# Side-chain swaps in a minibinder against a bacterial DUF1684 protein

Our target is a bacterial DUF1684 domain-containing protein.

Target sequence: MITVGGEDQKEIKLQEEQVLTWRKERDEFFKNHQRSPLTPQEKKNFKGLKYYPFNSKYVFYGPIERYILHINNPQYYATFITNKGINKRYIRYGKFHFVLDKKGYIIEIYKSILSDFLFIPFKDKTNEKETYEGGRYIDAEILPDYKMVLDFNLAYNPSCAYNEKFVCVLPPKENMLGIKIQAGEKNFK

Starting minibinder sequence: MRYIRRNAPRIIRILRKIYFALEDRAERTGGEEARRARALMAIIEEILLFLFYLVLMKEAGKRDD

The predicted pose of the binder on its target:
Amino acid sequence: MITVGGEDQKEIKLQEEQVLTWRKERDEFFKNHQRSPLTPQEKKNFKGLKYYPFNSKYVFYGPIERYILHINNPQYYATFITNKGINKRYIRYGKFHFVLDKKGYIIEIYKSILSDFLFIPFKDKTNEKETYEGGRYIDAEILPDYKMVLDFNLAYNPSCAYNEKFVCVLPPKENMLGIKIQAGEKNFK
Amino acid sequence: MRYIRRNAPRIIRILRKIYFALEDRAERTGGEEARRARALMAIIEEILLFLFYLVLMKEAGKRDD
Repeated sequence: MITVGGEDQKEIKLQEEQVLTWRKERDEFFKNHQRSPLTPQEKKNFKGLKYYPFNSKYVFYGPIERYILHINNPQYYATFITNKGINKRYIRYGKFHFVLDKKGYIIEIYKSILSDFLFIPFKDKTNEKETYEGGRYIDAEILPDYKMVLDFNLAYNPSCAYNEKFVCVLPPKENMLGIKIQAGEKNFK
Repeated sequence: MRYIRRNAPRIIRILRKIYFALEDRAERTGGEEARRARALMAIIEEILLFLFYLVLMKEAGKRDD
């Protein structure tokens, strides 16, 4: 289990800068992009999405424990229920181990066949009150040697939080964390 | 099979473009045209799953070359 350590002050600062940049780009997308989930009136009044402050304790670096499964094995796929009752299939890519507040956790890592990013849908104890009731998503890159950065500061609300017309994955029970993850995007309303 | 395995990343990218073009068509149209587009999307999904499986299995093997 690997976290950011040692000479991490420079790496933490770089990660924070990347998160803040990503958040500015996301705000720009919501405000101005034609594919924004906001209505024209909401765009007009949009003053930015709401986020927890960046917190480096929610940044984890380490190897992905990859699943090696035959394509005919039913466990090769994960079938997600969506908010519309439609099922979506993802590849069960692996799992990621992390330590938060001296306790170990495991989160399932998925792969869409339509994207180069890993997909990590999750729920935690902030949902409903502080964060979106349907859970949140993280997209992550596959780094060299099958490592990744799991950064909950990059957690974002599914588009369904803003517009019910979108088809959105409900996080699986395996990724329902029994703790508060006070990082990433908060309830917009 | 060797050609497919070697070129899987490129083929995946091409098929994704076709998939999204079909999705756009299905959303803009209705009736039989939309149904045909979604049927083709389903076929493309199965092909993508197989190609990605080939890529994944190649990556997973720490092979004794």

Every verdict on binding here is a prediction from a modelled interface, with structures and outcomes alike computed rather than measured.

## 1. Binder Leu49 to isoleucine

We begin on the binder's second helix, with isoleucine in place of Leu49, and predicted binding is about the same. Both side chains rest against the target's Tyr77 and Ile113, but isoleucine exchanges target Ile91 for Arg89. Nearby, binder Tyr53 loses a backbone hydrogen bond to target Tyr76. The reshuffle brings no net gain, so the starting design remains our best so far, the incumbent.

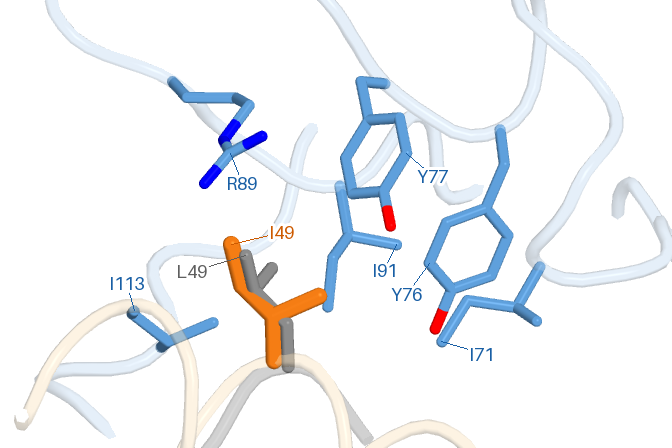
Isoleucine (orange) in place of Leu49 (gray), with target residues in blue, including Tyr77, Arg89, Ile91 and Ile113. Each close-up shows one of several predicted models, with close polar atoms joined by dashes; the discussion ignores those that don't recur across predictions.

## 2. Binder Leu48 to glycine

One position back, glycine in place of Leu48 is predicted to diminish binding. Leucine lies against Ile113 in a target loop, whereas the glycine variant cannot be placed reliably on the target. Glycine removes the hydrophobic side chain and also tends to loosen helices, and either effect could be responsible. We keep leucine.

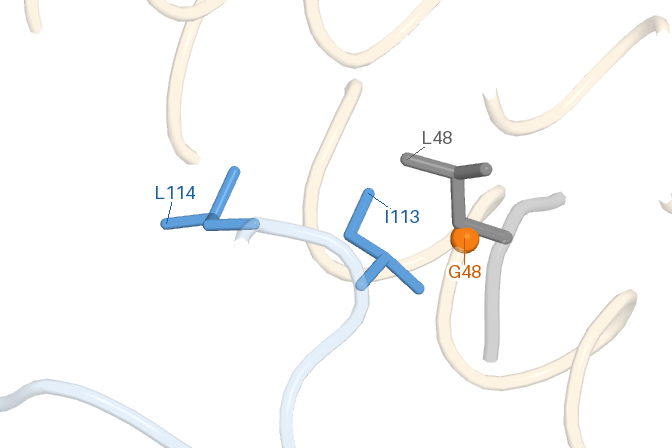
Glycine in place of Leu48, beside target Ile113 and Leu114.

## 3. Binder Tyr19 to glutamate

Over on the first helix, we have glutamate in place of Tyr19, and predicted affinity decreases sharply. The tyrosine covers target Leu114; with glutamate, the model finds no convincing bound arrangement. A charged group is presumably a poor substitute for an aromatic ring beside a greasy leucine. The incumbent stands.

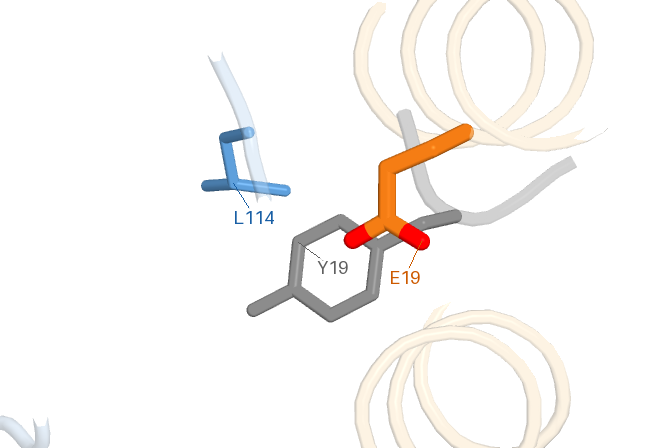
Glutamate in place of Tyr19, with target Leu114.

## 4. Binder Glu59 to glutamine

Near the end of the second helix, glutamine in place of Glu59 leaves predicted affinity essentially unchanged. Glutamate makes a salt bridge and a backbone hydrogen bond with target Arg66, and leans on target Tyr146. Neutral glutamine only grazes Tyr146. So those attractive-looking contacts seem to contribute little, perhaps because water competes for them. The swap is not carried forward.

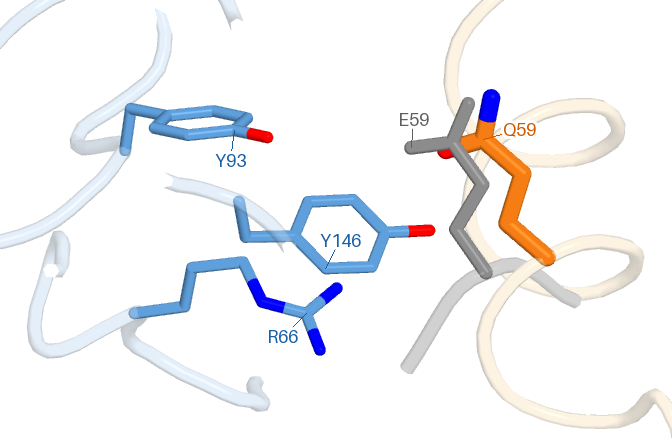
Glutamine in place of Glu59, with target Arg66, Tyr93 and Tyr146.

## 5. Binder Arg16 to leucine

Back on the first helix, with leucine in place of Arg16, predicted binding is much weaker. Consider what this arginine does along the target's loop. It hydrogen-bonds to the backbone of Ile113 and Ser115, lies across Leu114 and Ser115, and forms a salt bridge with Asp116, all despite the nearby positive charge of target Lys111. The leucine variant has no dependable placement, plausibly because a hydrocarbon cannot replace those polar links. Arginine stays.

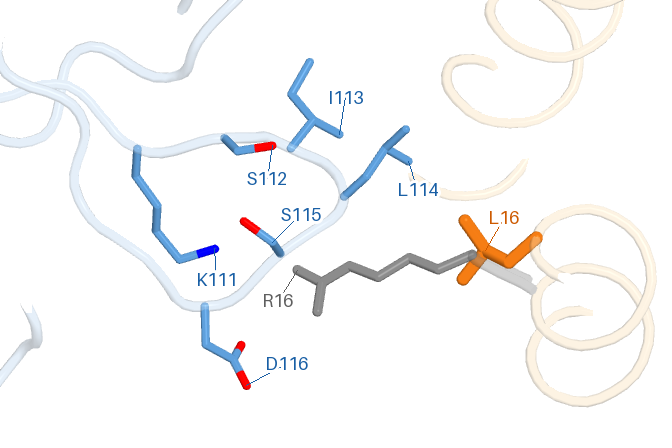
Leucine in place of Arg16, along the target stretch from Lys111 to Asp116.

## 6. Binder Leu48 to valine

With valine in place of Leu48, the design is less likely to bind, by the model. Leucine reaches target Ile113, but this variant's position is too uncertain for us to read new contacts. Valine is still hydrophobic, though shorter and less comfortable in a helix. Together with glycine, it suggests that reach or helix stability matters here, and we retain leucine.

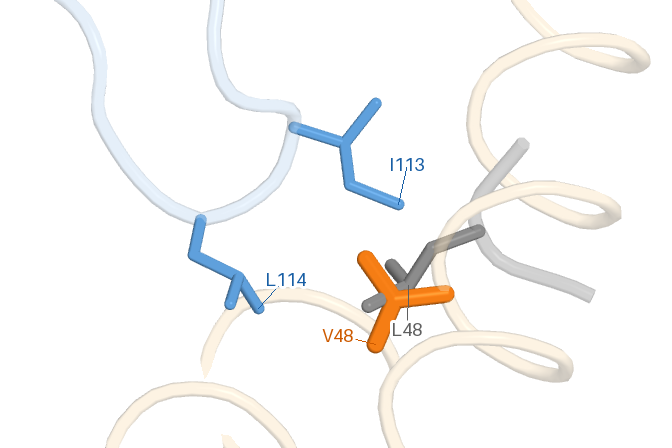
Valine in place of Leu48, near target Ile113 and Leu114.

## 7. Binder Tyr53 to isoleucine

Next comes isoleucine in place of Tyr53, on the second helix, and predicted binding holds roughly steady. Tyrosine meets the target's His70, Ile71 and Tyr76, with a backbone hydrogen bond to Tyr76. Isoleucine gives up that bond and His70, and adds target Tyr77. Binder Leu49 and Leu56 gain contacts while Glu59 and Ala60 lose some, so the changes may cancel. The incumbent is unchanged.

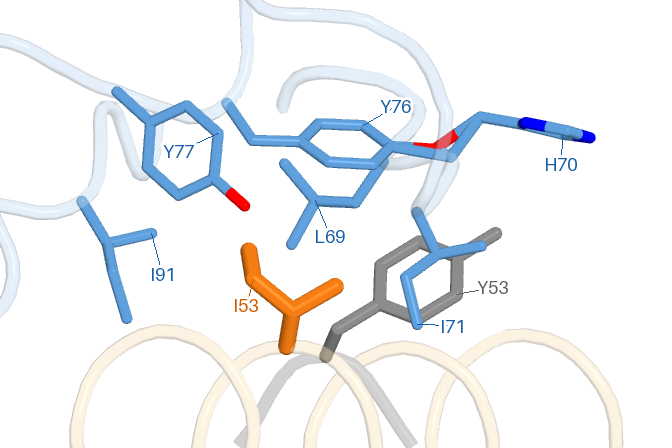
Isoleucine in place of Tyr53, among target His70, Ile71, Tyr76 and Tyr77.

## 8. Binder Arg16 to serine

Now take serine in place of Arg16: predicted affinity decreases. Where arginine engages the target's loop backbone and Asp116, the serine variant yields no trustworthy bound structure. Serine can hydrogen-bond, but it is short and uncharged. The penalty is milder than with leucine, yet both results point to a need for arginine's long, charged side chain, which we keep.

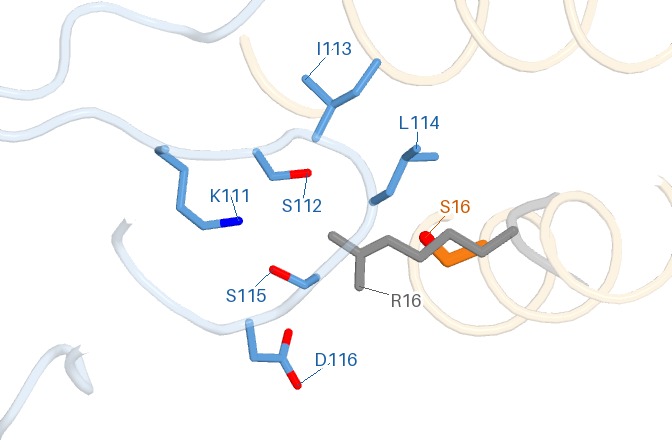
Serine in place of Arg16, with target residues including Ile113, Ser115 and Asp116.

## 9. Binder Tyr53 to leucine

Leucine in place of Tyr53 makes little difference to predicted binding. On the target, it keeps Ile71 and trades His70 and Tyr76 for Tyr77 and Ile91. Binder Leu54, Leu56 and Met57 pick up contacts, while Glu59 and Ala60 again shed some. This region appears able to settle in several comparable ways. We continue with tyrosine.

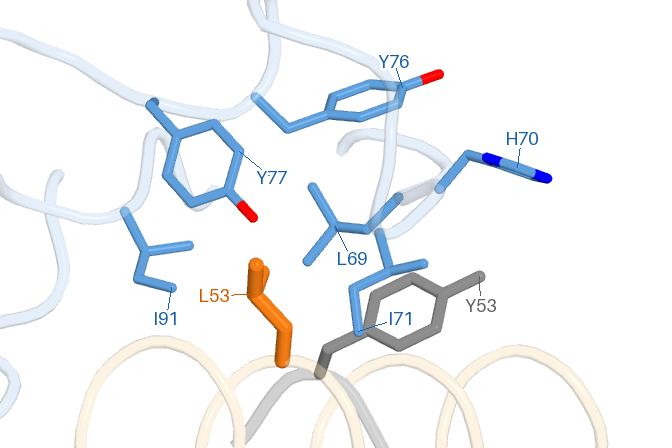
Leucine in place of Tyr53, with target Ile71, Tyr76, Tyr77 and Ile91.

## 10. Binder Leu49 to phenylalanine

Phenylalanine in place of Leu49 is predicted to boost binding greatly. It preserves leucine's contacts with the target's Tyr77, Ile91 and Ile113, extends to Arg89 and Tyr90, and adds a backbone hydrogen bond with Tyr76. The likely reason is that a broad, flat ring covers these target strands more fully than either leucine or isoleucine can. This variant becomes the incumbent.

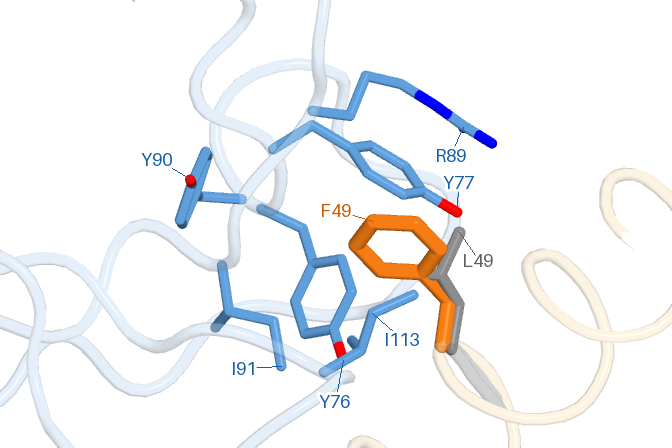
Phenylalanine in place of Leu49, with target Tyr76, Tyr77, Arg89, Tyr90, Ile91 and Ile113.

## 11. Binder Phe52 to glutamate

One helical turn along, we put glutamate in place of Phe52, and the modelled interface improves. In the incumbent, this phenylalanine sits against target Ile91 and Ile113. Glutamate maintains both contacts and adds a salt bridge to target Lys111. Its carbon stem apparently supplies enough packing while its tip pairs with the lysine. The new incumbent carries both Phe49 and Glu52.

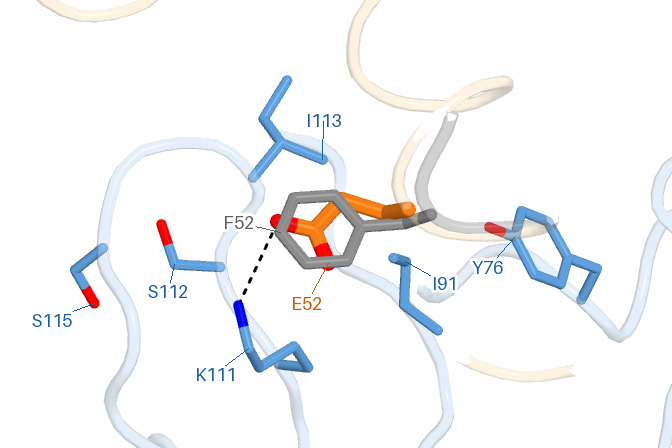
Glutamate in place of Phe52, near target Ile91, Lys111 and Ile113.

## 12. Binder Phe49 to leucine

What about leucine in place of Phe49, now that Glu52 is present? Predicted binding is weaker. Leucine holds on to target Tyr77 and Ile113 but lets go of Arg89, Tyr90, Ile91 and the hydrogen bond with Tyr76. Binder Leu56 also loses a backbone hydrogen bond to target Arg66. The ring's wider coverage seems to matter in this setting too, so Phe49 stays.

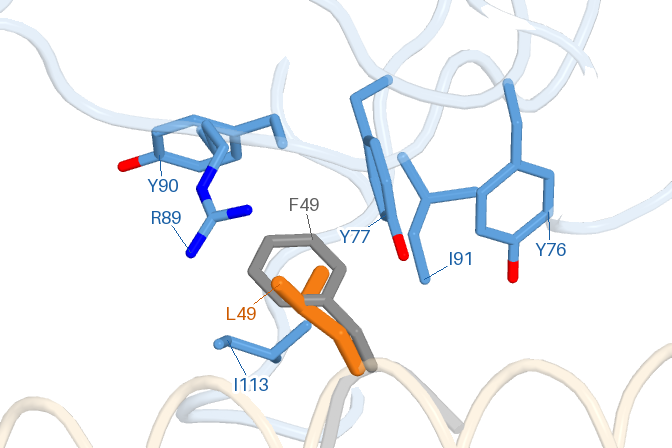
Leucine in place of Phe49, among target Tyr77, Arg89, Tyr90, Ile91 and Ile113.

## 13. Binder Lys62 to isoleucine

In the tail beyond the second helix, isoleucine in place of Lys62 leaves predicted affinity about level. Lysine has no lasting contact with the target, and isoleucine merely brushes target Ile68. Such a glancing touch from a loop is probably too little to matter, and we leave the swap behind.

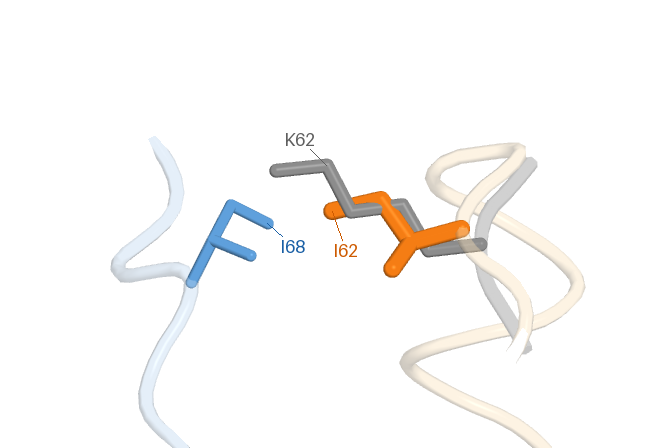
Isoleucine in place of Lys62, with target Ile68.

## 14. Binder Leu48 to aspartate

With aspartate in place of Leu48, the modelled interface deteriorates severely. Locally, you might not suspect it: aspartate still touches target Ile113, and adds packing and a hydrogen bond to the backbone at target Leu114. Binder Ile44 and Glu52 gain contacts too. But binder Arg16 loses its hydrogen bonds to the backbone of target Ile113 and Ser115, bonding to Leu114 instead. That disturbance, along with the cost of holding a charge against hydrophobic residues, may outweigh the gains. Leucine remains.

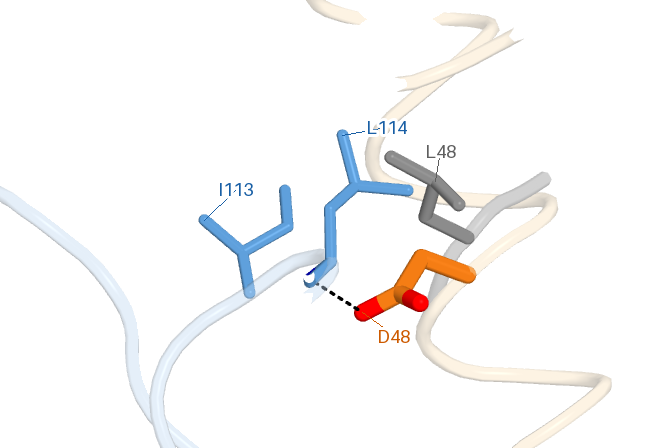
Aspartate in place of Leu48, beside target Ile113 and Leu114.

## 15. Binder Asp24 to glutamate

On the first helix, glutamate in place of Asp24 makes the design about as likely to bind, by the model. Neither residue has a persistent partner on the target, and the charge is conserved. Elsewhere, binder Arg63 comes near the like-charged target Arg66, with no evident cost. The incumbent carries on.

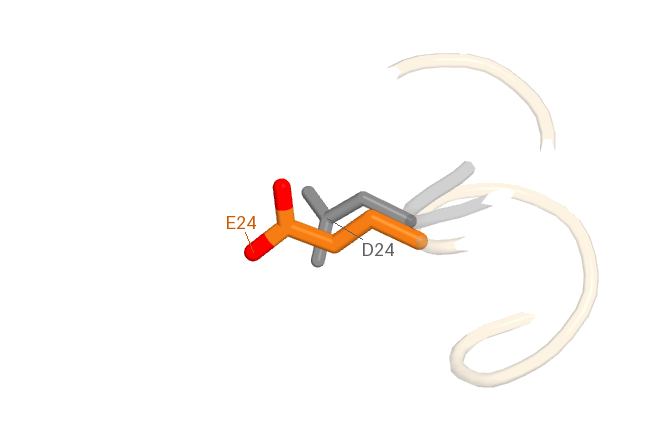
Glutamate in place of Asp24, with no target residue near enough to be drawn.

## 16. Binder Tyr53 to serine

For serine in place of Tyr53, predicted binding is much the same. Serine loses target His70 but still meets Ile71 and Tyr76, and preserves the backbone hydrogen bond. Binder Phe49 gains contact with target Tyr76, while binder Glu52 slips off target Ile113 and binder Leu56 loses its bond to target Arg66. Even a small side chain seems sufficient here, though it offers no reason to replace tyrosine.

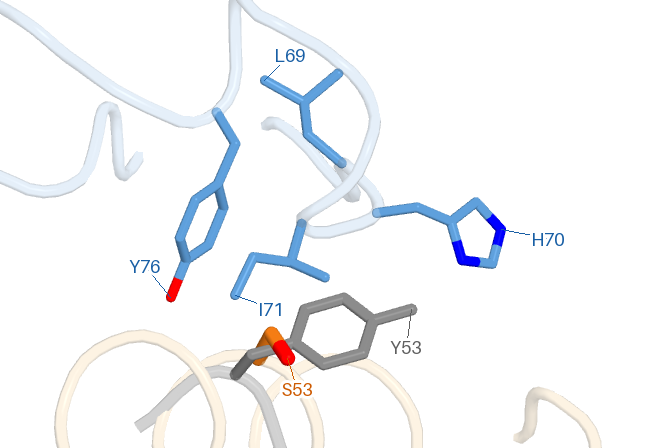
Serine in place of Tyr53, with target Leu69, His70, Ile71 and Tyr76.

## 17. Binder Arg28 to lysine

Lysine in place of Arg28, on the first helix, has no appreciable effect on predicted affinity. Neither side chain engages the target consistently, and both are positive, so the interface presumably has little to respond to. We keep arginine.

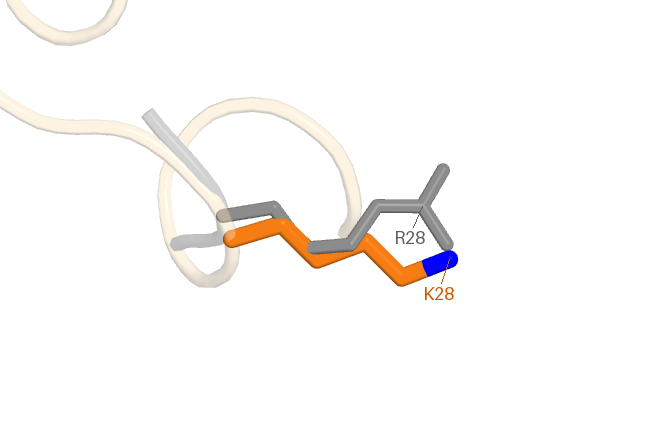
Lysine in place of Arg28, with no target residue close enough to appear.

## What this target wants from a binder

The best design overall comes from variant 11, with phenylalanine in place of Leu49 and glutamate in place of Phe52. Its predicted binding is far stronger than the starting design's, and its interface is modelled with confidence.

Final sequence: MRYIRRNAPRIIRILRKIYFALEDRAERTGGEEARRARALMAIIEEILFFLEYLVLMKEAGKRDD

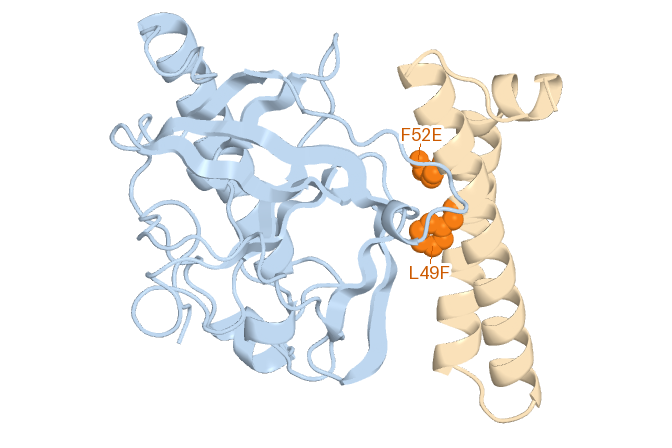
The whole final complex, with the target in pale blue, the binder in pale orange and the side chains that differ from the start as orange spheres.

The predictions favor a binder that holds the target's loop from Ile113 to Asp116 and covers the neighboring strands. On the binder's first helix, that means arginine at 16, for the loop's backbone and Asp116, and tyrosine at 19, against target Leu114. On the second, it means leucine at 48 against target Ile113, phenylalanine at 49 across target Tyr77 and Arg89 to Ile91, and glutamate at 52 paired with target Lys111.

Other binder positions look more forgiving. Position 53 accepts aromatic, aliphatic or small polar side chains, position 59 can do without its charge, and the swaps tried at 24, 28 and 62 change little. What the predictions advise against is losing the binder's Arg16, shortening Leu48, shrinking Phe49, or putting an acid at 19 or 48, beside the target's hydrophobic Ile113 and Leu114. An added negative charge is favored where it finds a positive partner, as it does at 52.